Scientist: The target is an ArsR family transcriptional regulator from Piscirickettsiaceae: MSLDALAQTFKALSEPLRLRIVHLLMQRNSLCVCDLMSILDQGQSTISRHLNYLKQAGLVHHWREGTWMHYALVPEALVPLQAGALQQCLQQLPELAADQEALAAYESTPRQCGRTASA

The starting design is an antibody Fv: VH: QVQLVQSGAEVKKPGASVKVSCKAFGYNFTHYNIHWVRQAPGQGLEWVGWIDPSNGETNYAQKFQGRVTMTRDTSISTAYMELSRLRSDDTAVYYCAREVGYFGALDIWGQGTMVTVSS VL: DIQMTQSPSSVSASVGDRVTIACRASESISDFLNWYQQRPGKAPQLLIYAANNLQSGVPSRFSGSGSGTDFTLTINSLQPEDFATYYCQQGYSRSLTFGGGTKLEIK

The predicted pose of the binder on its target:
Amino acid sequence: MSLDALAQTFKALSEPLRLRIVHLLMQRNSLCVCDLMSILDQGQSTISRHLNYLKQAGLVHHWREGTWMHYALVPEALVPLQAGALQQCLQQLPELAADQEALAAYESTPRQCGRTASA
Amino acid sequence: QVQLVQSGAEVKKPGASVKVSCKAFGYNFTHYNIHWVRQAPGQGLEWVGWIDPSNGETNYAQKFQGRVTMTRDTSISTAYMELSRLRSDDTAVYYCAREVGYFGALDIWGQGTMVTVSS
Amino acid sequence: DIQMTQSPSSVSASVGDRVTIACRASESISDFLNWYQQRPGKAPQLLIYAANNLQSGVPSRFSGSGSGTDFTLTINSLQPEDFATYYCQQGYSRSLTFGGGTKLEIK
């Protein structure tokens, strides 16, 4: 990893909403823009802008599935930051603990991201 | 409750094939990879492969390339592993397990399916 | 493939003892190391993920440490229910691998 790439990683993670997005993406294989909008209670343009920032920093990749873009963490992206230590720190913060609860609640209801809810 | 329930024990002759099923309950089946892990009697755990239920993508251990096929049916939240050209050293308990999070951890395991290959 | 080597292959200890199990990766896996407990006749259960994060419901006497290639699982104040086989597993590669296991026997 280059110095510029590492610096860009820190810049990408310096925003609270982007940390919340990364934390949620650490909990699941992928999430779509619609999922993140619902869980974080944020508008599409805001979520999409922050996801693009994360993508340009090399932290996430994406693909289209139906109406919505889907995002996942790049597997090696958080290696320089000791991803397990980051997870431990994040999950202790009240706001991010609430995000985990919101994710669980969201998954217990029918989804609207162009997918039929599973039983 | 979140669980994985596997099909029953199988007895096969060398050269046959076996197909084991793994039905998911209590969560969104397409959000998590399903791994297959086997354990020969008295031996350790051996990874066989994974499937991404959202798109059907698979990745197999090199040892099983050409003999294993993993599929899924999202309408019934079920993953399958088929192993062909069976031989006696394929005798094992076959587990399915759900991958959760960025670190490749397997948090929910099926009860296991004993596959016995004998002449 | 990333090879995972566990040591020892078995250990005998008494209730109340401190036990340490080692796991070594053939190349750096950062902190993508997970630990499982398997009791006789049962499926494995996730114990620790990402080197040192306890899975929900796991007693605090279990702890993990390490990064890179060398990892340890520690059980403080061993209890009778801890009689089991323990496996490490790397989640760094798209292809997972497990260590050979460590059987913990209670004297």

Calling its heavy and light chains HC and LC, each numbered sequentially, how does it sit?

Colleague: HC Y102 and F103, in CDR-H3, lie against a largely nonpolar patch around target M26 and A83. CDR-H1 hydrogen-bonds to target R28, N29, E107 and R115, while CDR-L1 meets target V79, Q82 and G84. All structures and binding outcomes here are computed estimates, not measurements.

Scientist: HC Y102 rests on target M26, L73, P75, L78 and A83 and hydrogen-bonds to nearby backbone. True or false: HC Y102V would boost affinity.

Colleague: False; predicted affinity goes down. The candidate has no reliable pose, so its contacts cannot explain why.

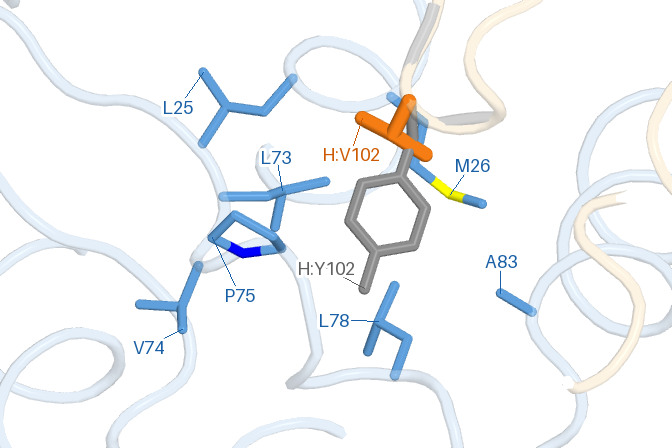
HC Y102V overlaid on the earlier pose, with the old side chain gray, the new one orange, and target residues including M26, L73 and L78 blue. Here and below, any dashes link polar atoms that lie close in one sampled model; the text counts only contacts that most of the models share.

Scientist: HC Y32 lies against target R28 and hydrogen-bonds to it; LC S30 touches target V79. Is HC Y32N with LC S30Y likely to strengthen binding?

Colleague: No, it is predicted to be neutral. HC N32 only grazes target R28 and N29, while LC Y30 keeps the V79 contact. The effects may be small or may cancel.

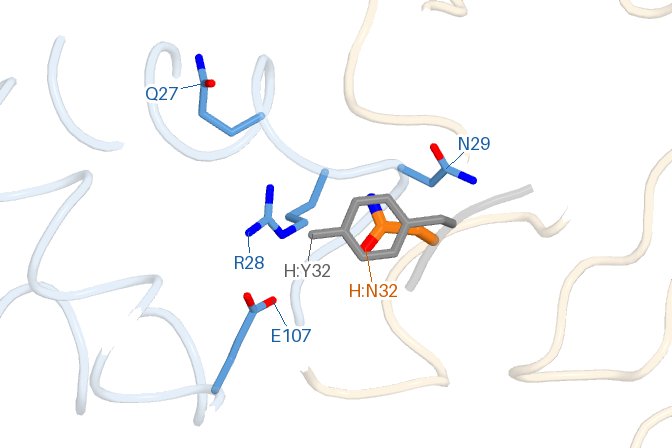
HC Y32N beside target R28 and N29.

Scientist: HC F103 contacts target M26, A83, G84 and Q87. Does HC F103L bind more tightly or more loosely than the incumbent, our best design so far?

Colleague: More loosely, by prediction. No dependable pose emerges, so a need for the broad aromatic ring is only a guess.

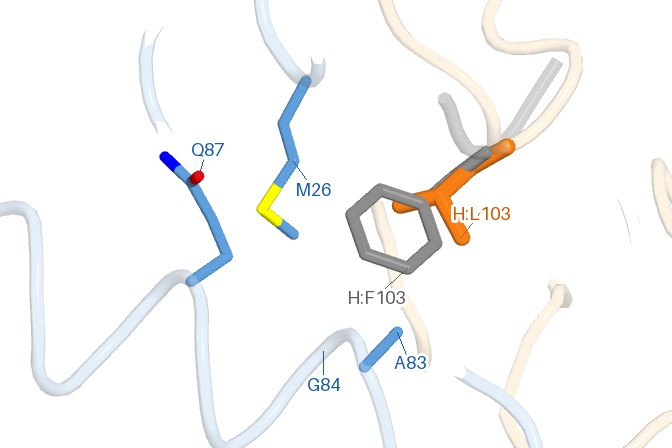
HC F103L overlaid on the earlier pose, near target M26, A83, G84 and Q87.

Scientist: HC N28 brushes target S118, and HC Y102 occupies the M26 patch. Tell me whether HC N28Y with HC Y102T affects binding.

Colleague: It seems to: modelled binding weakens. The pose is uncertain, and neither replacement can be blamed alone.

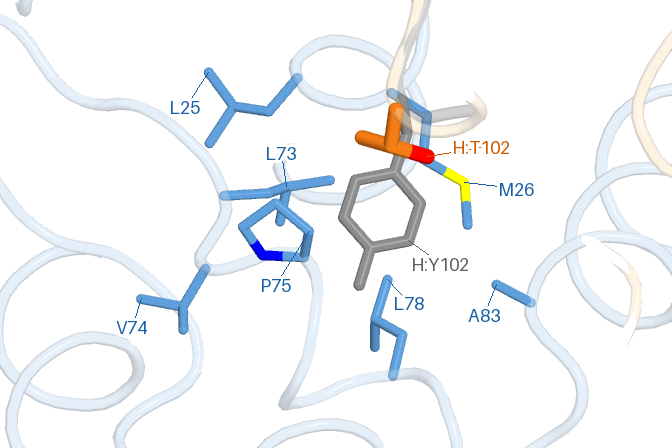
HC Y102T among target M26, L73, P75 and L78.

Scientist: HC D52 has no stable contact, and LC Y92 skims target E76 and V79. Does HC D52N with LC Y92L improve affinity?

Colleague: Yes, predicted affinity improves greatly, and this becomes the incumbent. LC L92 settles against target E76, HC N52 grazes target W63, and HC T30 and H31 gain backbone hydrogen bonds to target S30. Leucine may fit better, or removing a charge may help the heavy chain settle; the pair shares the credit.

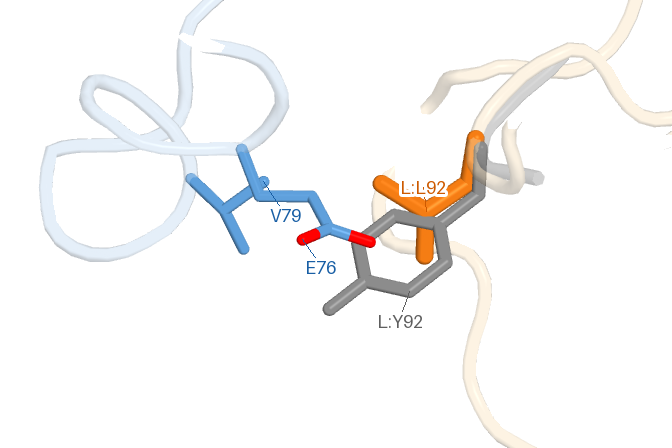
LC Y92L beside target E76 and V79.

Scientist: HC S54 now sits against target W63, hydrogen-bonding to it and E65. True or false: HC S54N would boost affinity.

Colleague: False; computed affinity falls sharply. Asparagine hardly engages target W63, E65 or H70, and the bonds to target S30 disappear. Serine's small size probably lets this loop lie close.

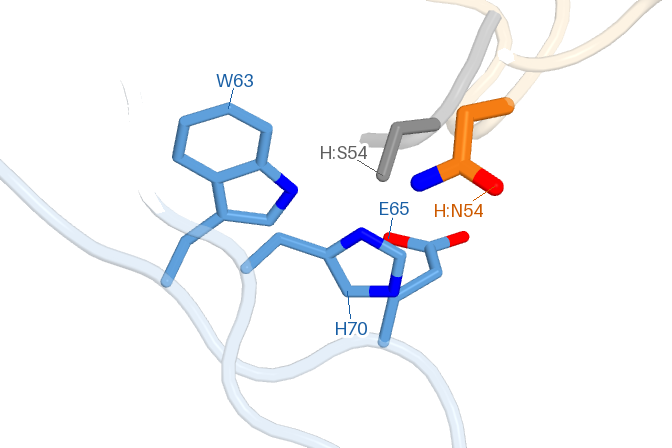
HC S54N near target W63, E65 and H70.

Scientist: Is HC S54R, replacing that same serine by target W63 and E65, likely to strengthen binding?

Colleague: No, it is expected to weaken it greatly. Arginine forms a salt bridge with target E65 and touches H70, but approaches the positive R115, and the target S30 bonds again vanish. Bulk and repulsion plausibly outweigh the charge pairing.

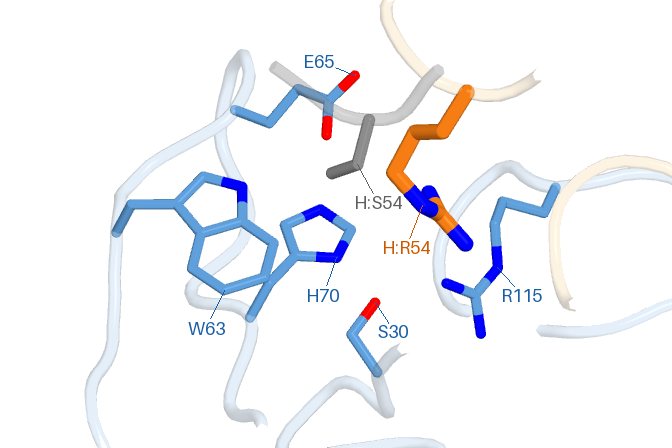
HC S54R near target E65, H70 and R115.

Scientist: HC H31 touches target L31, hydrogen-bonds to D35 and E107, and pairs with the N29 and S30 backbone. Does HC H31Y bind more tightly or more loosely?

Colleague: More loosely, in the prediction. Tyrosine keeps target L31 and D35 but loses the E107 and backbone bonds. The compact histidine ring, with two nitrogens, seems better suited to this polar cluster.

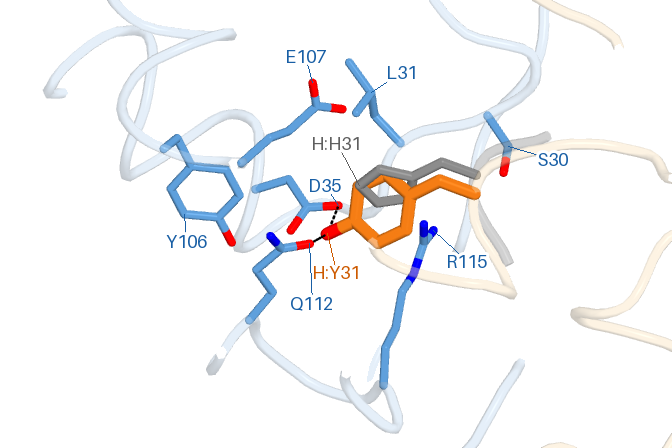
HC H31Y among target L31, D35 and E107.

Scientist: LC S30 now only skims target V79 and Q82. Tell me whether LC S30W affects binding.

Colleague: It seems to: predicted binding weakens markedly. Tryptophan leans on target V79, but LC F32 loses target A83 and HC G101 loses its bond to target N29. The large ring may displace its neighbours.

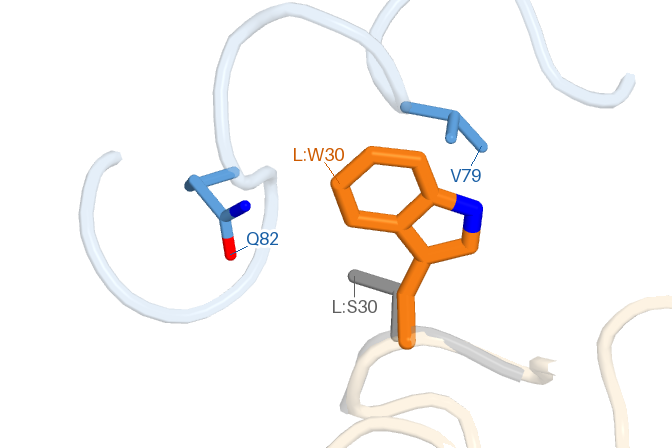
LC S30W beside target V79 and Q82.

Scientist: HC Y102 contacts target M26, L73, L78 and A83, plus nearby backbone. Does HC Y102R improve affinity?

Colleague: No, modelled affinity drops steeply. Arginine retains target M26 and L73 and reaches the N29 backbone, but gives up L78 and A83. A charge probably suits this nonpolar patch poorly.

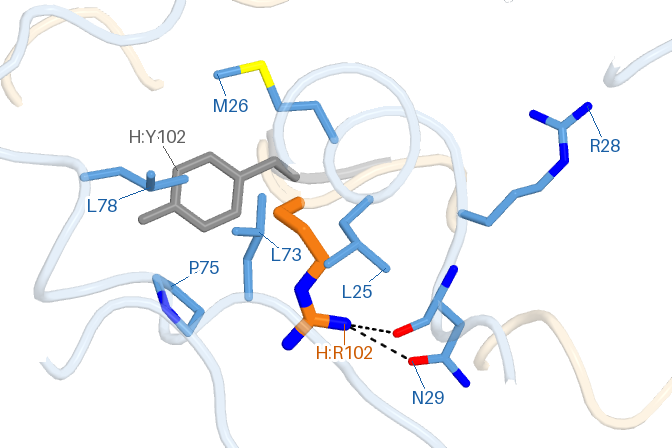
HC Y102R among target M26, N29, L73 and L78.

Scientist: HC F29 has no lasting target contact, while HC E99 touches and hydrogen-bonds to target N29. True or false: HC F29L with HC E99L would boost affinity.

Colleague: False; predicted affinity is far lower. HC L99 holds target N29 only through its backbone, and HC N33 loses its bond there. Lost polar pairing could be responsible, as could a CDR-H1 reshaped without its phenylalanine.

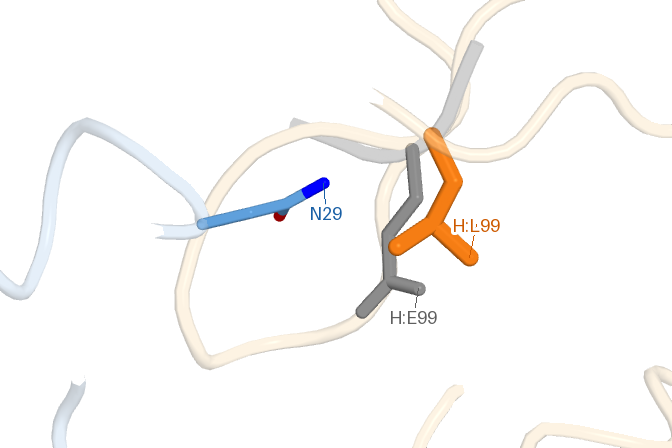
HC E99L beside target N29.

Scientist: HC N28 hydrogen-bonds to target Q112 in the incumbent. Is HC N28T likely to strengthen binding?

Colleague: Yes, that is the prediction, and the replacement joins the incumbent. Threonine keeps the bond and also nestles against target Q112, probably helped by its methyl group, although two backbone bonds elsewhere go.

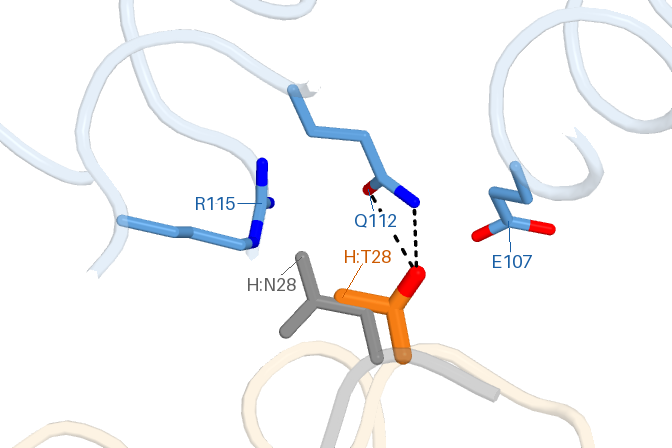
HC N28T near target E107, Q112 and R115.

Scientist: HC Y102 still sits in its patch, bonding to the backbone of target V74, E76, A77 and L78. Does HC Y102F bind more tightly or more loosely?

Colleague: More loosely, as computed. The ring keeps its nonpolar contacts and adds target P75, but those four bonds go. An aromatic ring here may need the hydroxyl to anchor it.

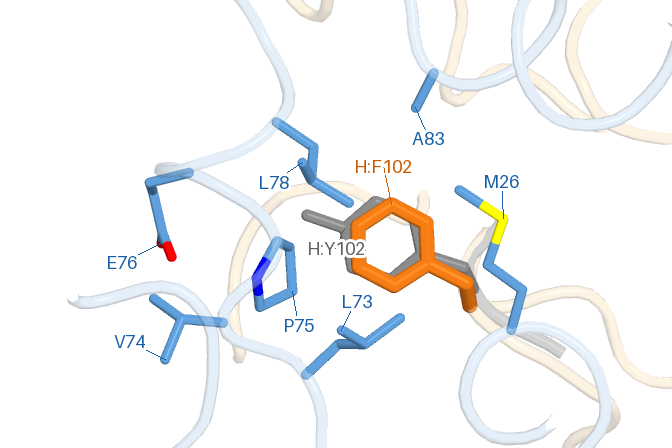
HC Y102F among target M26, V74, P75 and L78.

Scientist: HC H31 bonds to target D35, E107 and R115, while HC N52 grazes target W63. Tell me whether HC H31Y with HC N52D affects binding.

Colleague: It seems to: predicted binding weakens greatly. Of those three bonds, tyrosine keeps only D35. HC D52 bonds to target N29, but HC N33 loses its hold there. The tyrosine is already unfavourable alone in an earlier background; the aspartate may add to the cost.

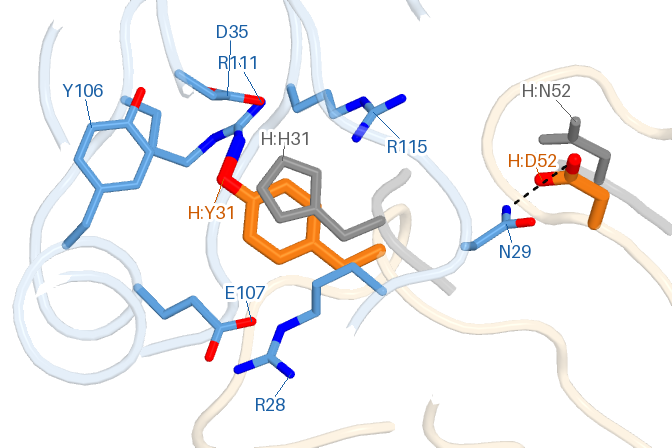
HC H31Y and HC N52D with target N29, D35, E107 and R115.

Scientist: The incumbent retains HC Y102, with its nonpolar contacts and backbone bonds. Does HC Y102V improve affinity here?

Colleague: Yes, predicted affinity improves, making this candidate the incumbent. Valine gives up the hydrogen bonds but fits against target M26, L73, P75 and L78, while HC G101 regains target N29 and LC S30 meets V79. The same replacement fares worse in the starting design, so the intervening changes presumably let a smaller side chain seat well.

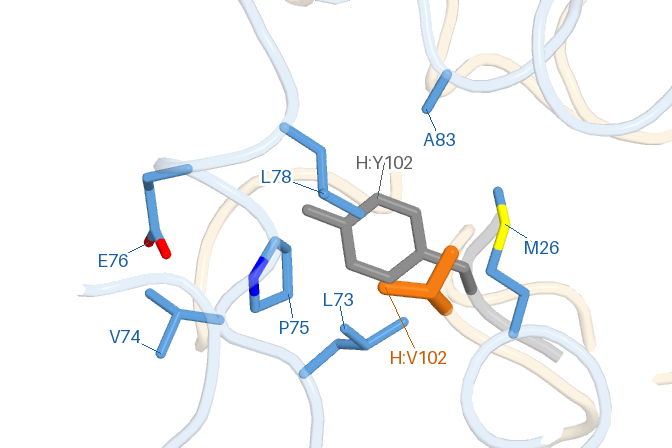
HC Y102V among target M26, L73, P75 and L78.

Scientist: LC D31 hydrogen-bonds to the backbone of target G84. True or false: LC D31I would boost affinity.

Colleague: False; computed affinity falls a long way. Isoleucine's side chain cannot make that bond, and LC N52 and N53 lose contacts with target Q88. Aspartate probably pins the light chain to this helix.

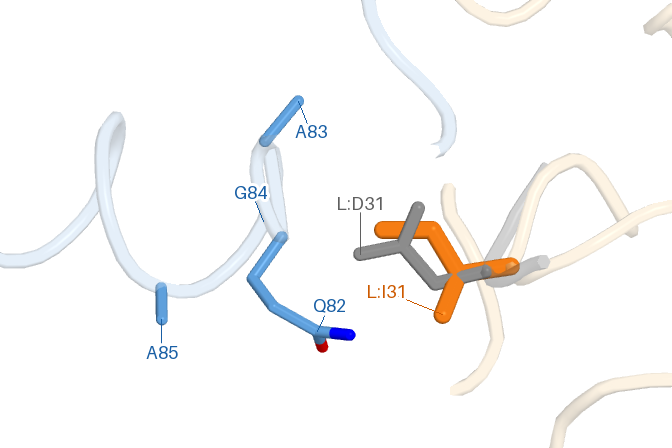
LC D31I near target Q82, A83, G84 and A85.

Scientist: HC S54 bonds to target W63 and H70, and HC V102 touches target M26, L73, P75 and L78. Is HC S54D with HC V102I likely to strengthen binding?

Colleague: No, it is predicted to weaken it. Aspartate bonds to target S30 and H70 but leaves W63, and isoleucine loses L78. Either could matter, though the other HC S54 replacements also loosen the W63 contact.

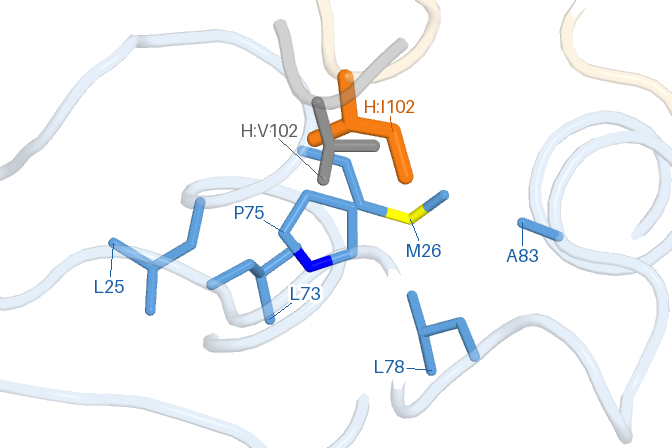
HC V102I among target M26, L73, P75 and L78.

Scientist: Which design comes out best overall?

Colleague: The one carrying HC N28T, HC D52N, HC Y102V and LC Y92L. It has a confidently modelled interface and is predicted to bind far better than the start: VH: QVQLVQSGAEVKKPGASVKVSCKAFGYTFTHYNIHWVRQAPGQGLEWVGWINPSNGETNYAQKFQGRVTMTRDTSISTAYMELSRLRSDDTAVYYCAREVGVFGALDIWGQGTMVTVSS VL: DIQMTQSPSSVSASVGDRVTIACRASESISDFLNWYQQRPGKAPQLLIYAANNLQSGVPSRFSGSGSGTDFTLTINSLQPEDFATYYCQQGLSRSLTFGGGTKLEIK

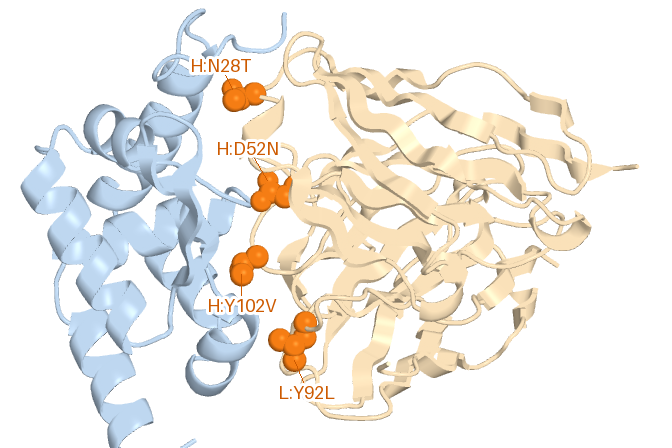
The final complex, with the target pale blue, the binder pale orange, and side chains that differ from the start as orange spheres.

Scientist: What does this target want from a binder?

Colleague: The predictions favour nonpolar cover around target M26, from phenylalanine at HC 103 and valine at HC 102. Valine beats tyrosine only in the background containing HC T28, which meets target Q112, and the jointly introduced HC N52 and LC L92.

Around that patch, they favour well-fitted polar groups: histidine at HC 31 for target D35 and E107, serine at HC 54 for W63, aspartate at LC 31 for the G84 backbone and, less certainly, glutamate at HC 99 for N29. They disfavour arginine or phenylalanine at HC 102, leucine at HC 103, larger residues at HC 31 or 54, tryptophan at LC 30, and isoleucine in place of the hydrogen-bonding LC D31.